# An antibody Fv against a phage protein

An aspartate on a strand of the target, a phage protein, lay against the backbone of the antibody's CDR-H3 loop. A few residues along, an arginine faced the light chain.

Target sequence: MNKTDIIAQCNKHGEFYLHYEKLRQKGTTYLQGTMEFDPAQDKYLAERIKRERIRQPKEDEILVFSRTNDSFRFIPVAKVRRITSLQDELKRASPVGK

Starting Fv: VH: QVQLVQSGAEVKKPGSSVKVSCKASGYNFKHLSISWVRQAPGQGLEYLGYIIPSVDKTNYNDKFKGRVTITADKSTSTAYMELSSLRSEDTAVYYCARGGSDSSSGALAVWGQGTMVTVSS VL: DVVMTQSPLSLPVTLGQPASISCRSSQSLVDDDGTNYLYWFQQRPGQSPRRLIYKASNRESGVPDRFSGSGSGTDFTLKISRVEAEDVGVYYCMQNYEDLYTFGQGTKLEIK

Predicted complex (target, then binder):
Amino acid sequence: MNKTDIIAQCNKHGEFYLHYEKLRQKGTTYLQGTMEFDPAQDKYLAERIKRERIRQPKEDEILVFSRTNDSFRFIPVAKVRRITSLQDELKRASPVGK
Amino acid sequence: QVQLVQSGAEVKKPGSSVKVSCKASGYNFKHLSISWVRQAPGQGLEYLGYIIPSVDKTNYNDKFKGRVTITADKSTSTAYMELSSLRSEDTAVYYCARGGSDSSSGALAVWGQGTMVTVSS
Amino acid sequence: DVVMTQSPLSLPVTLGQPASISCRSSQSLVDDDGTNYLYWFQQRPGQSPRRLIYKASNRESGVPDRFSGSGSGTDFTLKISRVEAEDVGVYYCMQNYEDLYTFGQGTKLEIK
């Protein structure tokens, strides 16, 4: 999955689960987050980017805001495995009324 | 000013349930997770889980899965933690906490005052 | 599961002397940009925990500059350059690189 496709899927969902391989350990993990942090999309997150002096992502990275961790995260494009919606994860977590 | 104000102390019998509230103010409640942490007397901090209020997504520490339920009411900006099938080992101070502040980032920046839950016969 | 191990668990210190607390993670907490998802908390007797240091080395607003955090990857240190009476309490490290947060066991700082 290339960077353009990853960004398109993230923006399609707005709020998403990003599944990725851990950078410096074995295994796969995920975060719940968003990429909607331009001033027109989200003034709060746009202001946080300025205050925290968050750098631009490198060509081989994406920048996401993790709501669970309350942190801007840089995720290597090569480590991204899939992007799912919250609805998709609710179905997976509770397939039989859970 | 961001504040988290918790409900008062509780005394409960074994086998019952407790529900602790955490009222948030000073920020947009739906945007940030609320975490729950407990501390048994004389012991360290133990993470219970969190809720993301905008989507009601929860995640629980496996140790408490099946006994803990975390909820949120966006209309009152209040998170709740309910612990069922109480045991004496559940006697602890229960804290809620939120990430980030206006001048910082990261996890558990703002803490509630704590709620003492005592489980005794 | 990420295990956080603190050392020492008990730290008696003479007033005005430096103190140092180690925290070791079973997994690396550093991201590609050099950011470490490691936090330090102080809990004074009878109080809620208070965040002192976020992302390994950033001092929280209102925290005295005698507190500093350092380290990267798996090994982290909290230092107090000159211990004062108000510094008595328990200090915890915590990671949030993974989805669920994990705390160290705590280090009890006492004035001897």

All structures and outcomes here were computed from predictions of the interface, not measured. Numbering is sequential along each chain. Antibody residues are marked heavy or light, and the others belong to the target.

## The heavy chain around Asp70

The mutant combining heavy Val55→Ile and heavy Gly106→Lys was compared with the starting design, and its predicted binding was far worse. Heavy Val55, in CDR-H2, had rested on Leu86, while heavy Gly106, in CDR-H3, had shared a backbone-to-backbone hydrogen bond with Asp70. The mutant could not be placed reliably on the target. Lysine might seem a natural partner for aspartate, but such a close backbone approach may have left no room for it.

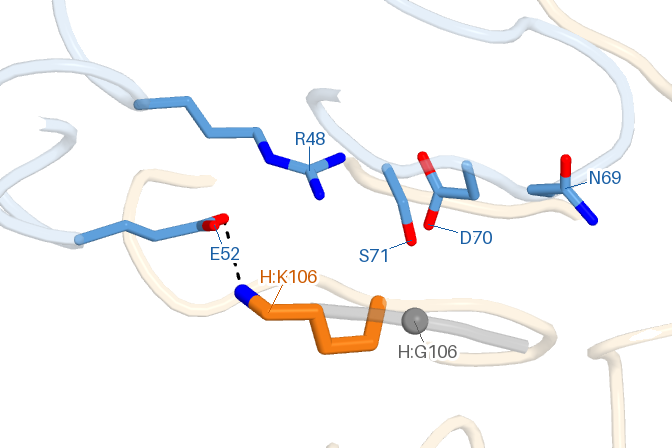
Heavy Gly106→Lys near Asn69, Asp70 and Ser71, with the old residue gray, the new one orange and the target's residues blue. Throughout, dashed lines are the polar contacts of just the one model drawn; a bond that most other predictions lack is treated as absent in the text.

With heavy Ile52→Leu and heavy Gly99→Lys, the modelled interaction was severely undermined. Heavy Ile52, in CDR-H2, had packed against Gln32, and heavy Gly99, in CDR-H3, had grazed Asp70. No dependable structure emerged, so crowding by the lysine was only one possibility, and the differently branched leucine could also have contributed.

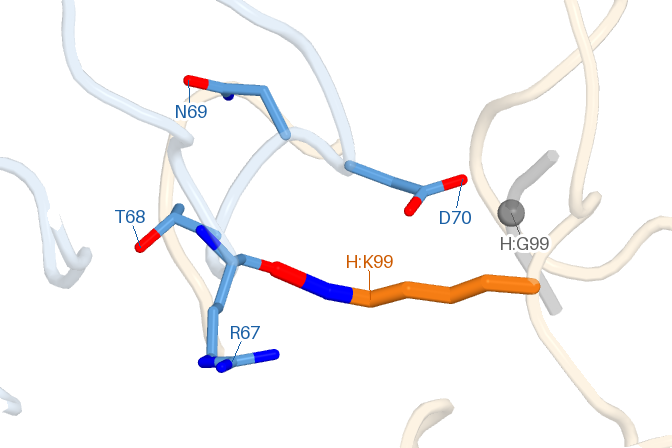
Heavy Gly99→Lys beside Arg67, Thr68, Asn69 and Asp70.

Heavy Val55→Ile alone neither helped nor hurt predicted binding. Isoleucine, one carbon larger, kept the Leu86 contact and also reached Glu15. Its neutrality pointed to heavy Gly106→Lys as the damaging half of the earlier pair. The starting design remained the running best.

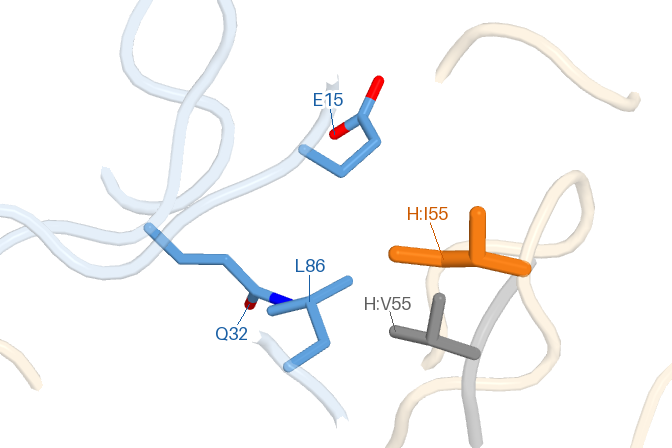
Heavy Val55→Ile with Glu15, Gln32 and Leu86.

## The light chain at Arg73 and Phe74

The mutant carrying heavy Ser104→Thr and light Tyr97→Leu was predicted to bind better. Heavy position 104, in CDR-H3, only brushed Arg48 and Glu52 with either side chain. In CDR-L3, light Tyr97 had leaned on Arg73, whereas the smaller leucine made only glancing contact with it and Asn69. Elsewhere, light Asp32 gained packing and a salt bridge with Lys79, so the benefit may have been indirect. Both mutations entered the running best.

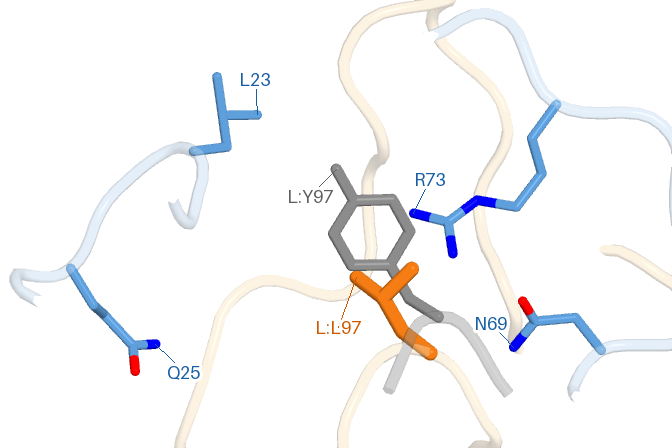
Light Tyr97→Leu among Leu23, Gln25, Asn69 and Arg73.

Light Asp33→Glu weakened the computed interaction. The longer CDR-L1 side chain stayed against Phe74 and formed a salt bridge with Arg55, but also brought its negative charge close to Glu61. That repulsion may have outweighed the new attraction, and the aspartate was retained.

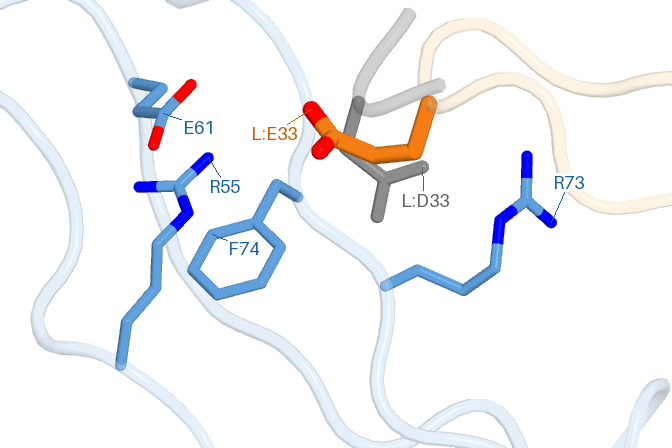
Light Asp33→Glu with Arg55, Glu61 and Phe74.

## The heavy loops facing the helix

Binding was evaluated for heavy Gly100→Asp with heavy Thr104→Glu, which hurt it greatly in the prediction. The backbone of heavy Gly100 had hydrogen-bonded to Asp70, and heavy Thr104 had skimmed Arg48 and Glu52. The mutant's placement was too uncertain to read contacts from. Each new carboxylate could have met an acidic target residue, and losing glycine may also have strained CDR-H3.

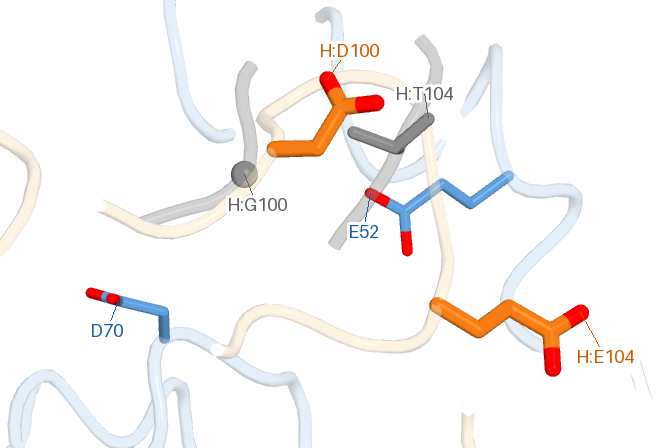
Heavy Gly100→Asp and heavy Thr104→Glu near Asp70 and Glu52.

The mutant with heavy Leu32→Phe and heavy Asp102→Gly was predicted to bind far worse than the running best. Heavy Leu32, in CDR-H1, had sat at the fringe of Tyr44, Arg48 and Asp70, and heavy Asp102, in CDR-H3, had just reached Arg51. With no trustworthy complex, the effects of a bulkier ring and a more flexible loop could not be separated.

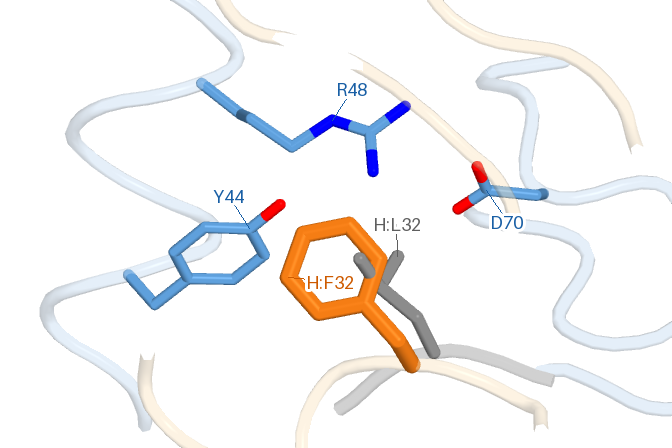
Heavy Leu32→Phe beside Tyr44, Arg48 and Asp70.

With heavy Asp102→Gly alone, the predicted interaction was undermined. Glycine made only faint contact with Arg51 and Glu52. Farther away, heavy Lys57 left Tyr17 and light Glu98 lost its salt bridge to Lys22, although light Asn96 gained a hydrogen bond to the Asn69 backbone. The running best was unchanged. This loss was smaller than the pair's, suggesting that heavy Leu32→Phe had done harm of its own.

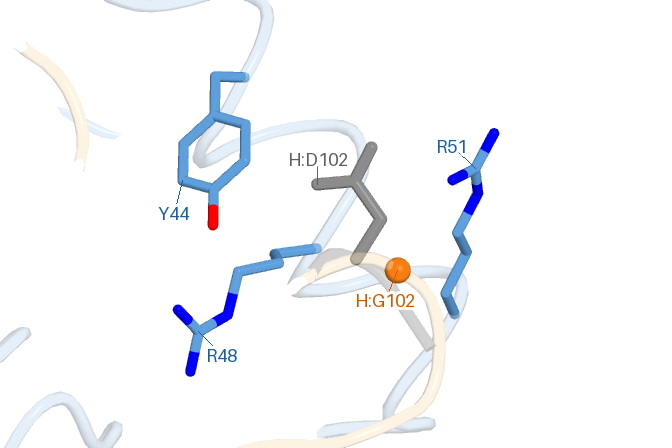
Heavy Asp102→Gly with Tyr44, Arg48 and Arg51.

Heavy Ser33→Thr together with heavy Ser101→Asp helped predicted binding. Neither serine had held a steady contact. Heavy Thr33, in CDR-H1, now hydrogen-bonded to the Arg67 backbone. Heavy Asp101, in CDR-H3, hydrogen-bonded to Tyr44 and lay against Arg48, a plausible setting for a negative charge. Heavy Tyr50 also gained a hydrogen bond to Gln32. Both mutations were carried forward, their individual shares unknown.

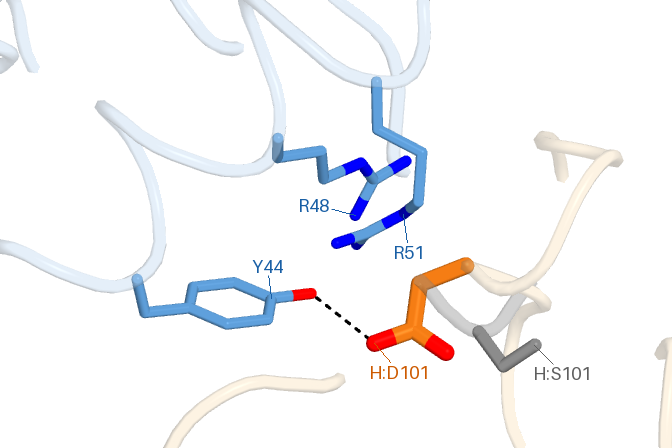
Heavy Ser101→Asp facing Tyr44, Arg48 and Arg51.

## The heavy and light flanks

The mutant bearing heavy Ile52→Leu and light Asp32→Phe had far worse computed binding than the running best. Leucine kept isoleucine's contacts with Gln32 and Arg67. In CDR-L1, phenylalanine retained packing with Leu23, Pro76 and Lys79 and added Tyr20, Lys22 and Ile75, but gave up the Lys79 salt bridge. The antibody shifted, and despite some new contacts, the hydrogen bonds from heavy Thr33 to Arg67 and heavy Tyr50 to Gln32 disappeared. Extra packing on one flank may have displaced the other, though neither mutation was tested alone.

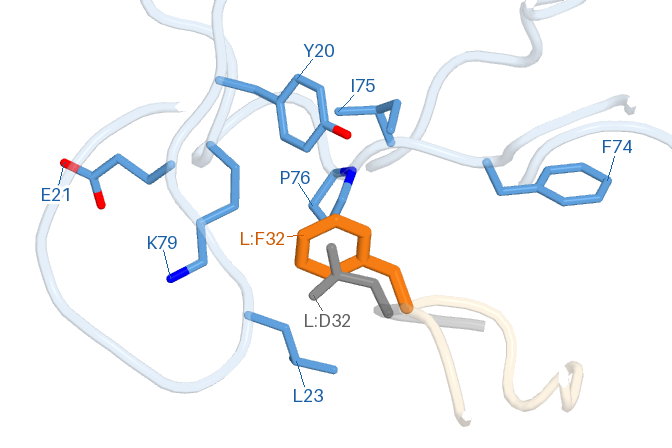
Light Asp32→Phe among Tyr20, Leu23, Ile75, Pro76 and Lys79.

Heavy Gly99→Arg and light Gln27→Leu sharply weakened the modelled interaction. The glycine had lain at the edge of Asp70, and the CDR-L1 glutamine against Gln25. No reliable binding arrangement was found. Both mutants with a long, basic residue at heavy position 99 thus fared badly, hinting at limited space, although each carried a second mutation.

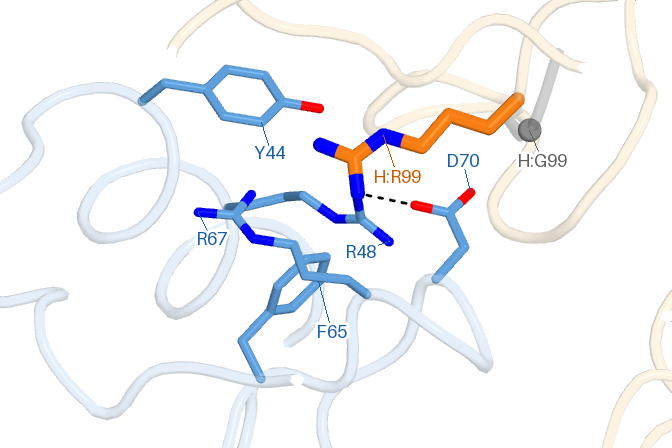
Heavy Gly99→Arg near Tyr44, Arg48, Phe65, Arg67 and Asp70.

Binding was evaluated for heavy Asp102→Gly with light Leu97→Tyr, which left the prediction about the same. Where aspartate had grazed Arg51, glycine also grazed Arg48 and Glu52. Tyrosine added Lys22 and Leu23 to leucine's loose contacts with Tyr20, Asn69 and Arg73. Meanwhile, heavy Tyr50 lost its hydrogen bond to Thr68, and light Gln27 left Gln25. The pair was not kept.

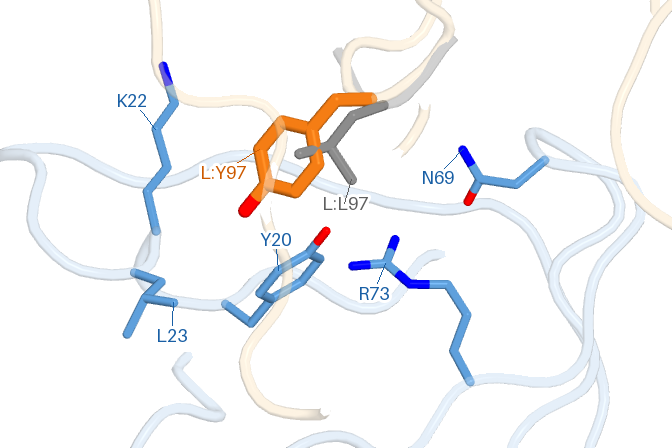
Light Leu97→Tyr with Tyr20, Lys22, Leu23, Asn69 and Arg73.

## Around Tyr44 and Arg48

The mutant with heavy His31→Ala and heavy Leu32→Lys was predicted to bind far worse. Alanine touched Tyr44, as histidine had. Lysine replaced leucine's marginal contacts with a salt bridge to Asp70, plus packing and a hydrogen bond with Tyr44, but came close to the positive Arg48. Light Asp32 also lost its hold on Lys79. Repulsion, that lost bridge and the cost of stripping water from lysine may have outweighed the gains.

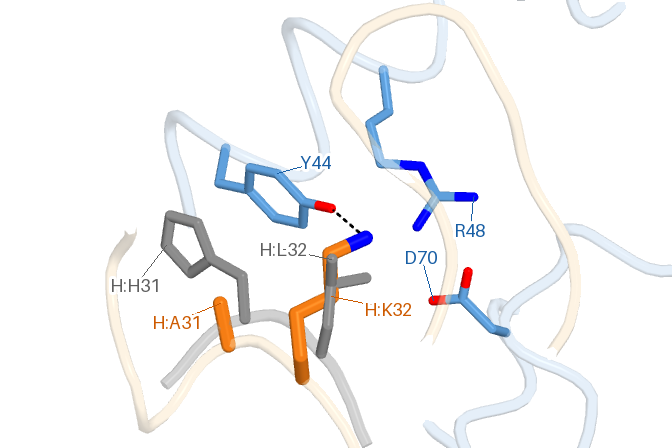
Heavy Leu32→Lys and heavy His31→Ala beside Tyr44, Arg48 and Asp70.

With heavy Asp102→Gly alone on the current running best, the predicted interaction was reinforced, and the mutation was kept. Glycine merely brushed Arg48, Arg51 and Glu52, so local contacts explained little. Light Asp33 gained packing with Phe74 and light Tyr37 with Ser71, while heavy Tyr50 lost its bond to Gln32.

The same mutation had hurt before heavy Thr33 and heavy Asp101 were present, so perhaps the neighbouring aspartate had made this one dispensable. The benefit had also been absent alongside light Leu97→Tyr, which argued for leucine there.

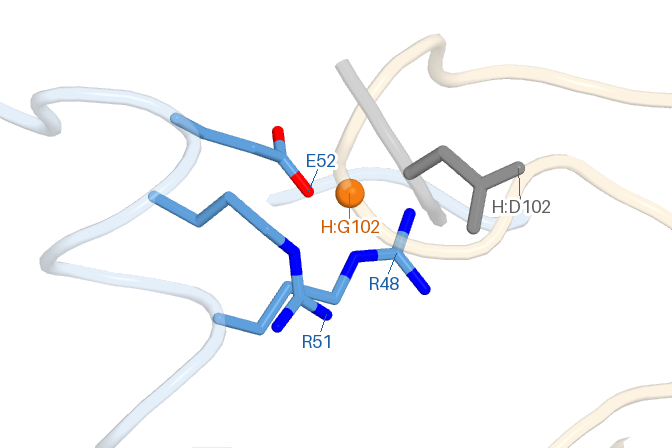
Heavy Asp102→Gly near Arg48, Arg51 and Glu52, with the old binder laid onto the new pose.

## CDR-H2 and the Arg24 loop

Heavy Ser54→Ala combined with light Val30→Asp hurt predicted binding badly and was not kept. In CDR-H2, alanine lost serine's slight contacts with Glu15 and Arg67. In CDR-L1, valine had skimmed Leu23 and Arg24, whereas aspartate made a salt bridge and a backbone hydrogen bond to Arg24. Other contacts formed too, but light Asp31 lost its salt bridge to Arg73, and light Asp32 stopped packing against Leu23 and Lys79. The loop may have traded valuable contacts for lesser ones.

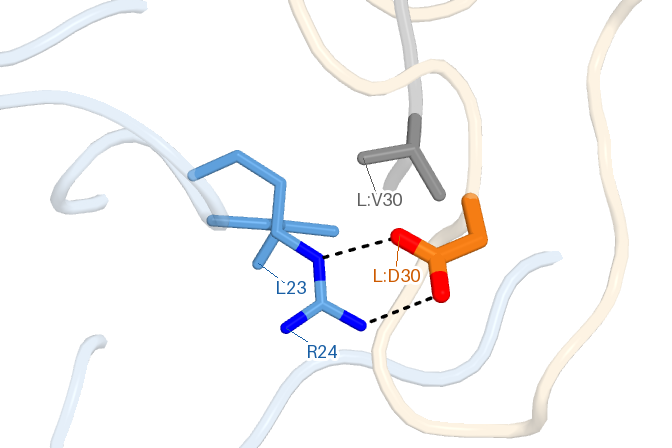
Light Val30→Asp with Leu23 and Arg24.

## The whole interface

The best design carried heavy Ser33→Thr, heavy Ser101→Asp, heavy Asp102→Gly, heavy Ser104→Thr and light Tyr97→Leu. Its interface was confidently modelled, and its predicted binding was far better than the starting design's.

Final Fv: VH: QVQLVQSGAEVKKPGSSVKVSCKASGYNFKHLTISWVRQAPGQGLEYLGYIIPSVDKTNYNDKFKGRVTITADKSTSTAYMELSSLRSEDTAVYYCARGGDGSTSGALAVWGQGTMVTVSS VL: DVVMTQSPLSLPVTLGQPASISCRSSQSLVDDDGTNYLYWFQQRPGQSPRRLIYKASNRESGVPDRFSGSGSGTDFTLKISRVEAEDVGVYYCMQNLEDLYTFGQGTKLEIK

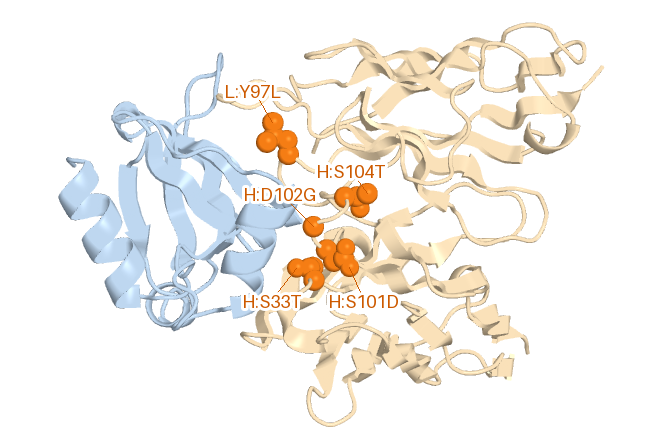
The final complex, with the target pale blue, the antibody pale orange and the side chains that differ from the start as orange spheres.

On the heavy chain, the predictions favored a glycine-rich CDR-H3 that bound through its backbone, with Gly106 bonded to the target's Asp70, Gly100 to its Arg48 and Asp101 to its Arg51. Glycine at heavy position 102 was favored only once heavy Thr33 and heavy Asp101 were present. Heavy His31 and the small, polar heavy Thr33 hydrogen-bonded to Arg67, while heavy Ile52 supplied aliphatic packing against Gln32 and Arg67.

On the light chain, they favored acidic side chains at positions 31 and 32, paired with Arg73 and Lys79. They also favored the ring of light Tyr37 across Asn69, Ser71 and Arg73, and leucine over tyrosine at light position 97.

The predictions argued against large or charged residues at heavy positions 99, 100 and 106, and against phenylalanine or lysine at heavy position 32, though that evidence came from double mutants. They also disfavored new salt bridges that came with a like-charged neighbour or cost the existing bridges to Arg73 or Lys79.